# Tuning an antibody against a Desulfuribacillus spore coat protein

The target is a spore coat protein from Desulfuribacillus, or possibly one domain of it: MSNMSPMKQMTLSEKDLMYINDELNTELLMVKRYHEAAQQVTDQELQHAFRQACDMHQRHYQTILSHLQGMSQGQMQ

The starting antibody Fv, numbered sequentially along each chain: VH: QVQLVQSGAEVKKPGSSVKVSCKASGYNFTNHNIHWVRQAPGQGLEWIGYISIAFDFAEYNQNFKDKATITADESTNTAYMELSSLRSEDTAFYFCARSFSVIDYWGQGTTVTVSS VL: DIQLTQSPSSLSASVGDRVTMSCKSSQSLYNIYEGKDDLAWYQQKPGKAPKLLIYWASTLQSGVPSRFSGSGSGTDFTLTISSLQPEDIATYYCHQYWDLSTFGGGTKLEIK

A model of the two together, with the target as the first chain:
Amino acid sequence: MSNMSPMKQMTLSEKDLMYINDELNTELLMVKRYHEAAQQVTDQELQHAFRQACDMHQRHYQTILSHLQGMSQGQMQ
Amino acid sequence: QVQLVQSGAEVKKPGSSVKVSCKASGYNFTNHNIHWVRQAPGQGLEWIGYISIAFDFAEYNQNFKDKATITADESTNTAYMELSSLRSEDTAFYFCARSFSVIDYWGQGTTVTVSS
Amino acid sequence: DIQLTQSPSSLSASVGDRVTMSCKSSQSLYNIYEGKDDLAWYQQKPGKAPKLLIYWASTLQSGVPSRFSGSGSGTDFTLTISSLQPEDIATYYCHQYWDLSTFGGGTKLEIK
Repeated sequence: MSNMSPMKQMTLSEKDLMYINDELNTELLMVKRYHEAAQQVTDQELQHAFRQACDMHQRHYQTILSHLQGMSQGQMQ
Repeated sequence: QVQLVQSGAEVKKPGSSVKVSCKASGYNFTNHNIHWVRQAPGQGLEWIGYISIAFDFAEYNQNFKDKATITADESTNTAYMELSSLRSEDTAFYFCARSFSVIDYWGQGTTVTVSS
Repeated sequence: DIQLTQSPSSLSASVGDRVTMSCKSSQSLYNIYEGKDDLAWYQQKPGKAPKLLIYWASTLQSGVPSRFSGSGSGTDFTLTISSLQPEDIATYYCHQYWDLSTFGGGTKLEIK
């Protein structure tokens, strides 16, 4: 579906947005899975590994989202 | 112009509870975590826990798991920390602070005094 | 449980002196995802909130004077003030964010 209406202000294609949304959902899933795994294990080295992976995916999710927010604001010049 | 503004000083009796607020402005509230840190008079900094606002979970220092409850309200950009079963040793300054990875901005602190 | 041991617990120096203080971690703070050590330094003056000085062991926070620097890796870290100023009177804390969060006990800096 093309975003070629009178409100054509996007710098990203509809295909780009679909891939980005899929990636954000993947990151969200990874965050939840690693957080749950860290809550379930008692081995401290495994807990650390899962928390650190969880933190990394959180930062990746938030970085991607922040870029989208910055692109939207930049278009509003 | 990131700001974290905390609620005012509290004086409480032992056995009661207190809820301290931390209102964020100047950034997108869900893009950062909110930590709570306490400092007893003349003592160092003690980490209580944090909330991941975007992912709706909290993590706690083991010493505070039965003492503190950390929550957030996205509609008001406000984080909260509730302390239960207050004792005199809970008398301290309580700070909120935000982080992406590292804590980079702090609230002004809230004095909680527990006395009979 | 990660422990941070700061030394000395207190320190007295003259304006213009080079000042160093130590933070030692019970475990390596190297973050394999970032390729950096998850160690920060904070300055706190009485009655005030802490202020971030250094993160990732050696990265200077924006707006912090260049006389502050951080060094070290793994388990051993150092904060240095190259030329002590009167406004540097404070307590300095190291902080790990490698696994949850831990603060060191602090180094209280006084000026003669």

Every structure and binding outcome described here comes from computational prediction, and none has been measured.

## The heavy-chain CDR-H2 loop

The first variant changes F to L at heavy-chain position 55 and E to Y at position 59, and computed binding goes down. F55 lies against target L28, V31, Q58 and Y61, whereas the smaller leucine reaches only V31 and H35. Y59 keeps a hydrogen bond to target H35 and meets R51, but drops the bond to Q39. Bonds from CDR-H1 to target Q62 and Q69 also vanish, suggesting a wider disturbance. The starting design remains the incumbent.

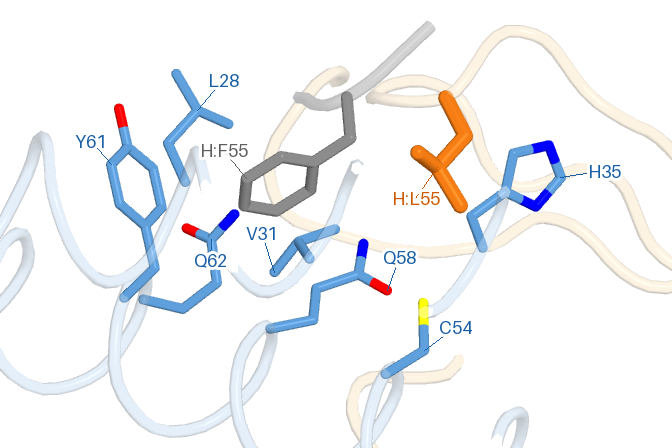
F to L at heavy-chain position 55, with the old side chain gray, the new one orange, and target residues including L28, V31 and Y61 blue. In every panel, a dashed line is a polar contact in that particular model; the text counts only contacts that most of the models share.

Next come S to F at heavy-chain position 52 and F to V at position 57, and the variant is predicted to bind better. Serine's hydrogen bond to target Q58 gives way to a ring resting on L28, V31, Q58, Y61 and Q62. V57 keeps target H35, trading C54 and Q58 for V31. Covering that largely hydrophobic patch plausibly outweighs the lost bond. Both mutations carry forward.

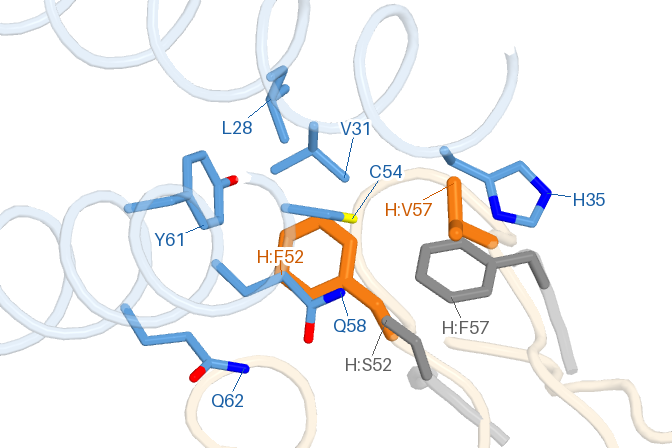
Heavy-chain S to F at position 52 and F to V at position 57, near target L28, V31, H35 and Y61.

With F to S at heavy-chain position 52 and A to V at position 54, computed binding falls sharply. Serine regains its bond to target Q58, and V54 touches Q62 as well as Y61. Neither seems to replace the ring's broad coverage, and heavy-chain N33 and Y50 lose hydrogen bonds to target Q62 and Q58, respectively.

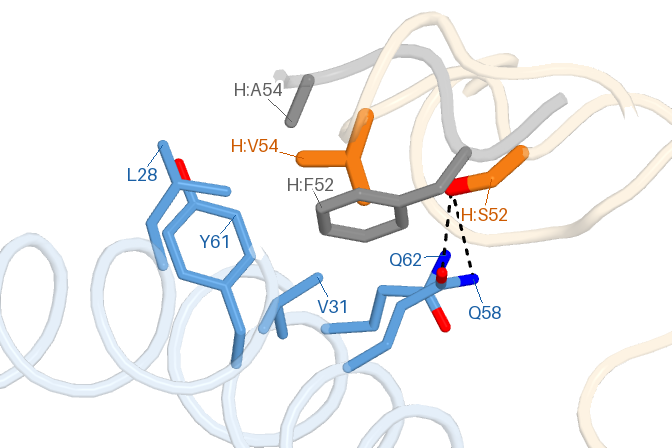
Heavy-chain F to S at position 52 and A to V at position 54, near target Q58, Y61 and Q62.

Pairing A to S at heavy-chain position 58 with N to T at light-chain position 31 scores far below the incumbent. The original residues only graze target H35 and Q52, and the variant cannot be reliably placed on the target. The contacts do not explain so large a drop.

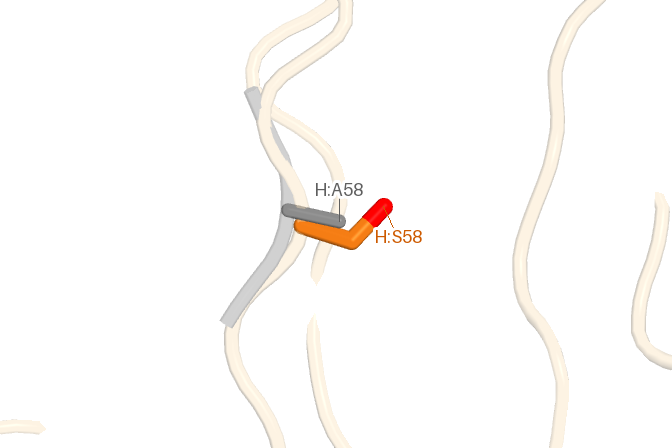
A to S at heavy-chain position 58, with no target residue close enough to draw.

Changing E to M at heavy-chain position 59 and S to N at position 101 leaves predicted binding about level. Methionine replaces a hydrogen bond to target H35 with packing against H35 and C54, perhaps an even trade. Position 101 still only brushes target R59. The incumbent stays.

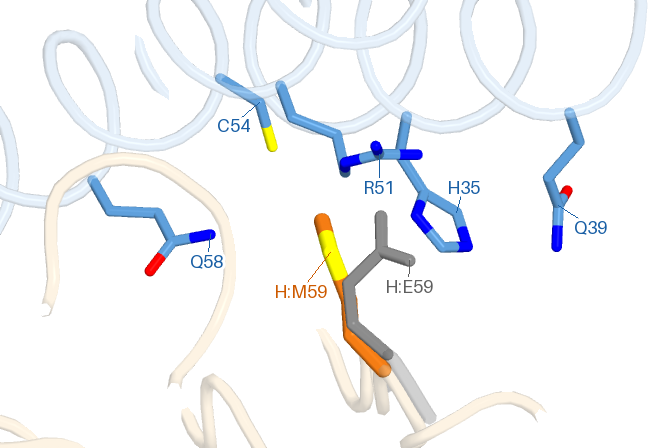
E to M at heavy-chain position 59, near target H35, Q39 and C54.

## CDR-H1, CDR-L1 and neighboring loops

A variant with N to E at heavy-chain position 28 and N to G at light-chain position 31 is predicted to bind far worse. N28 hydrogen bonds to target Q69 in the incumbent, but no dependable complex emerges to show what glutamate does. The added charge or glycine's flexibility could be responsible.

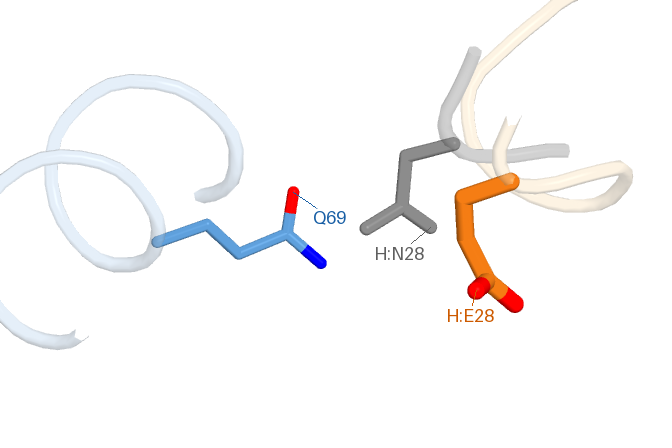
N to E at heavy-chain position 28, beside target Q69.

Together, N to L at heavy-chain position 31 and F to S at position 52 are expected to reduce affinity greatly. They remove a side chain that bonds to target Q69 and the ring covering L28, V31 and Y61, and the binding geometry becomes uncertain. The earlier drop with S52 makes the missing ring the likelier cause.

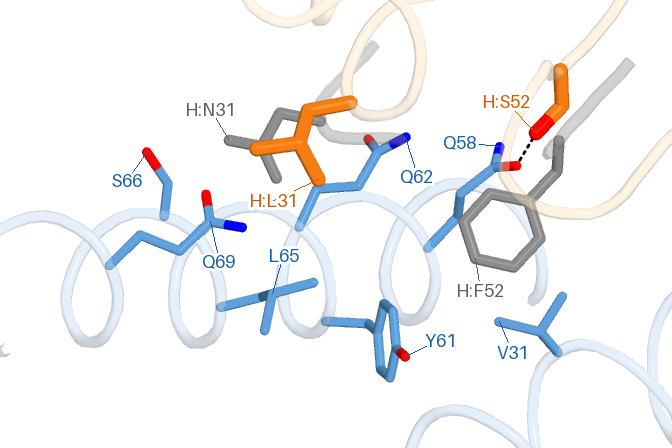
Heavy-chain N to L at position 31 and F to S at position 52, near target Y61, Q62 and Q69.

After S to M at heavy-chain position 101 and N to Q at light-chain position 31, computed binding goes down steeply. The original residues barely reach target R59 and Q52, and the variant has no trustworthy placement. Light-chain N31 has now been replaced by T, G and Q with similar results, so it may support its loop's shape, although it never changes alone.

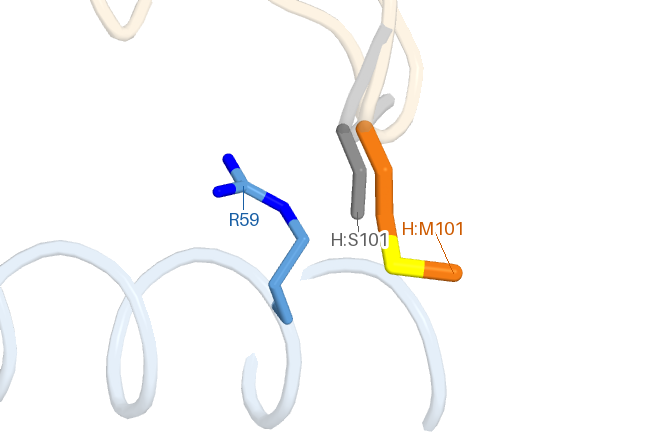
S to M at heavy-chain position 101, overlaid on the incumbent's pose beside target R59.

The combination of N to S at heavy-chain position 28 and H to W at position 32 scores far below the incumbent. S28 keeps the hydrogen bond to target Q69 but loses the packing, while the bulky W32 hardly meets Q62. Heavy-chain N31 and N33 lose bonds to target Q69 and Q58, which suggests a poorly seated loop.

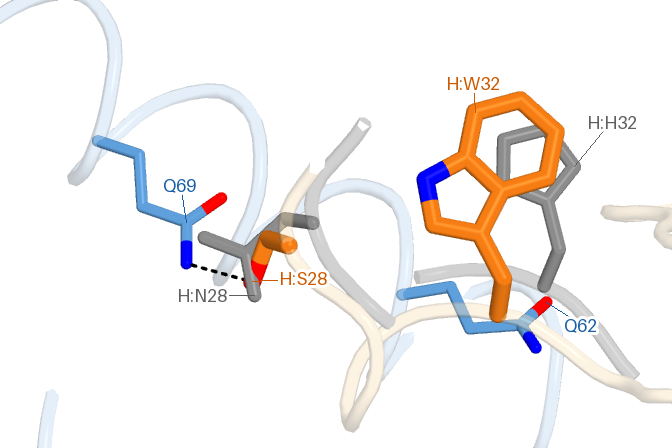
Heavy-chain N to S at position 28 and H to W at position 32, near target Q62 and Q69.

## The CDR3 loops and CDR-H2

In the light chain, D to Y at position 99 and L to I at position 100 send computed binding far down. In the incumbent, D99 leans on target H48 and forms a salt bridge with R51, which L100 also touches. The variant's pose is unresolved, but neutral tyrosine cannot supply that charge pairing.

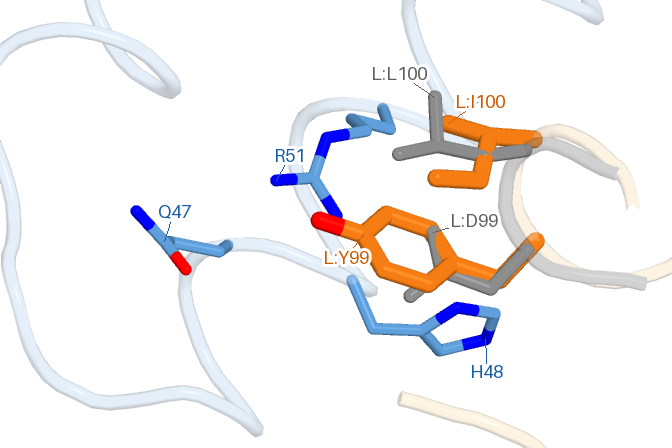
Light-chain D to Y at position 99 and L to I at position 100, overlaid on the incumbent's pose near target H48 and R51.

With N to T at heavy-chain position 28 and F to Y at position 100, the antibody is predicted to bind worse. T28 preserves the contacts with target Q69. Y100 retains target R59 and Q62, reaches M76 and adds a hydrogen bond to T63. These contacts leave the decline unexplained: a longer contact list need not mean a better prediction.

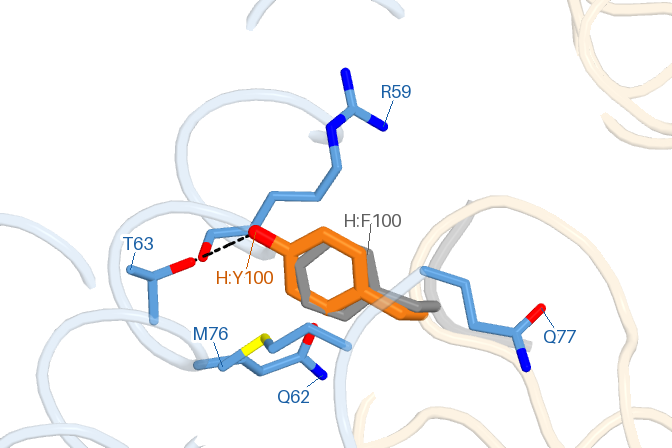
F to Y at heavy-chain position 100, near target R59, Q62, T63 and M76.

Mutating F to L at heavy-chain position 52 and S to Q at position 101 is expected to reduce affinity sharply. No reliable complex is obtained. Leucine may be too small to span the target surface from L28 to Y61, though a longer side chain near target R59 could also interfere.

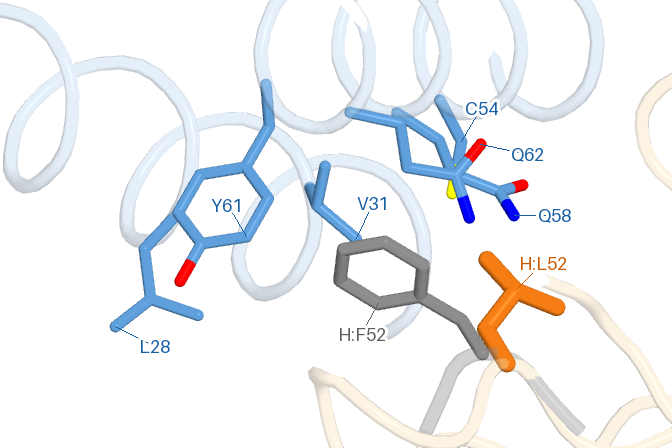
F to L at heavy-chain position 52, near target L28, V31 and Y61.

Another light-chain variant, D to A at position 99 with L to Y at position 100, scores far below the incumbent. Its position on the target is uncertain. Both variants at these positions remove the charge facing target R51, a plausible shared cause, but both also replace the leucine beside it.

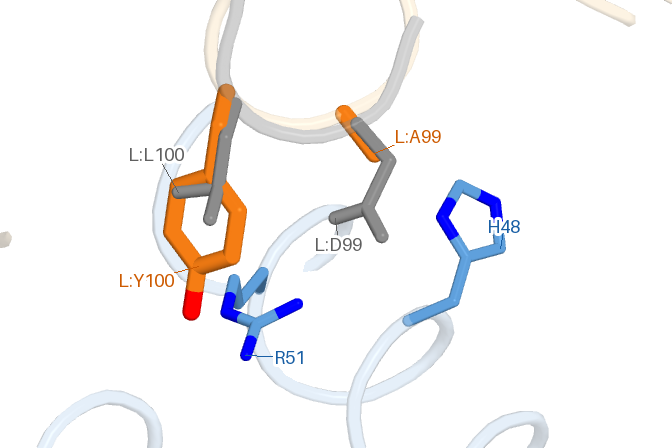
Light-chain D to A at position 99 and L to Y at position 100, overlaid on the incumbent's pose near target H48 and R51.

For A to G at heavy-chain position 54 plus F to S at position 100, predicted binding is far worse. The mutations strip away a methyl group against target Y61 and a ring against R59 and Q62. Lost packing is a reasonable explanation, though there is no convincing pose to check it against.

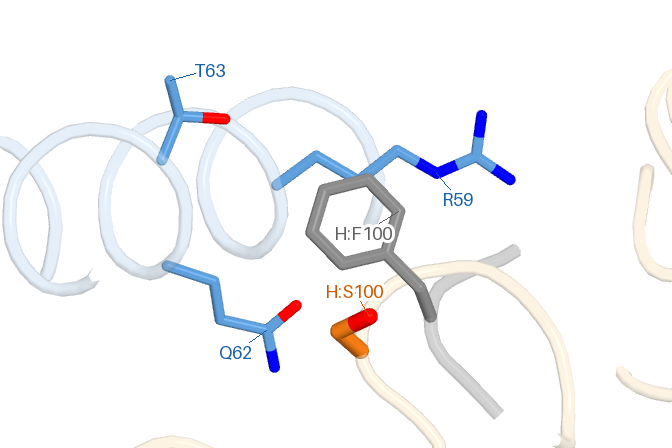
F to S at heavy-chain position 100, near target R59, Q62 and T63.

## Around target H35 and L65

Combining V to L at heavy-chain position 57 with Y to P at light-chain position 33 makes computed binding go up. L57 holds target H35 but releases V31, while P33 gives up target M56 and only skims Q52. Heavy-chain N31 gains contact with target S66. The contacts explain little here, though proline may stiffen its loop helpfully. This variant becomes the incumbent.

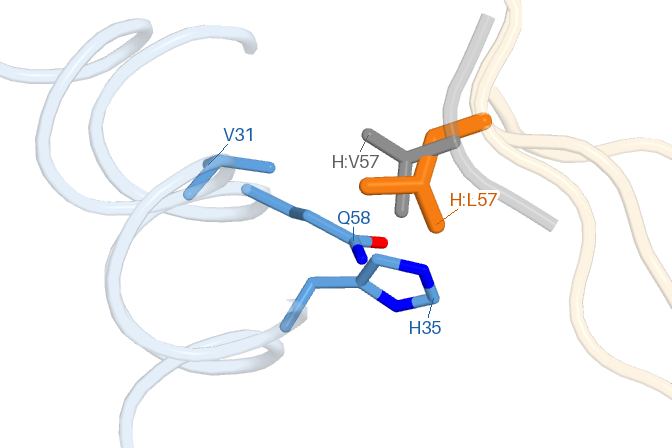
V to L at heavy-chain position 57, near target V31, H35 and Q58.

Changing T to I at heavy-chain position 30 and N to L at position 31 is expected to enhance affinity. Where threonine made only glancing contact, I30 presses on target L65 and forms a backbone hydrogen bond to Q62. L31 gives up the bond to target Q69 but covers Q62, L65 and S66. Light-chain W98 also gains contacts with target Q52. Burying the hydrophobic L65 probably helps, and both mutations are kept.

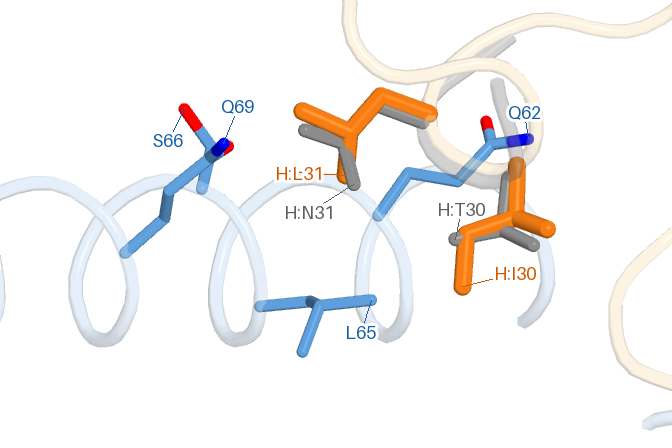
Heavy-chain T to I at position 30 and N to L at position 31, near target Q62, L65 and S66.

## The whole interface

The best design carries heavy-chain I30, L31, F52 and L57 with light-chain P33. Its interface is modelled with confidence, and it is predicted to bind far better than the start.

Its sequence: VH: QVQLVQSGAEVKKPGSSVKVSCKASGYNFILHNIHWVRQAPGQGLEWIGYIFIAFDLAEYNQNFKDKATITADESTNTAYMELSSLRSEDTAFYFCARSFSVIDYWGQGTTVTVSS VL: DIQLTQSPSSLSASVGDRVTMSCKSSQSLYNIPEGKDDLAWYQQKPGKAPKLLIYWASTLQSGVPSRFSGSGSGTDFTLTISSLQPEDIATYYCHQYWDLSTFGGGTKLEIK

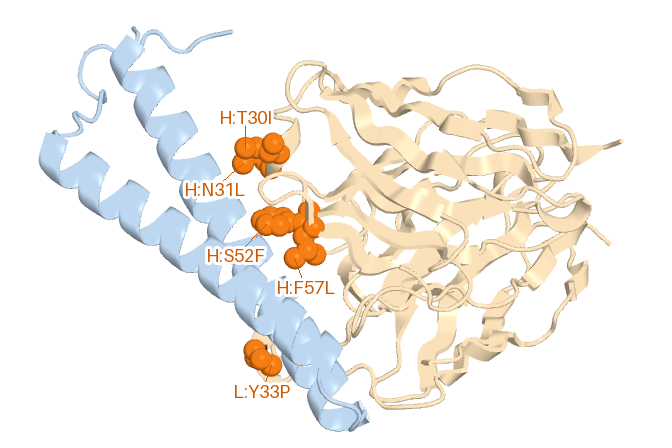
The final complex, with the target pale blue, the antibody pale orange, and side chains that differ from the start as orange spheres.

The predictions favor hydrophobic coverage of the target's helices. On the heavy chain, that means phenylalanine at position 52 over target L28, V31 and Y61, aliphatic residues at 30 and 31 around L65, leucine at 57 against H35, and phenylalanine at 100 along R59 and Q62.

They also favor keeping the polar partners: heavy-chain N28 for target Q69, heavy-chain N33 and Y50 around target Q58, and light-chain D99, with L100 beside it, for target R51. They argue against shrinking the heavy-chain rings at 52 and 100, removing the light-chain charge at 99, or replacing light-chain N31 despite its slight contact. Because the mutations come in pairs, each single-position preference remains an inference.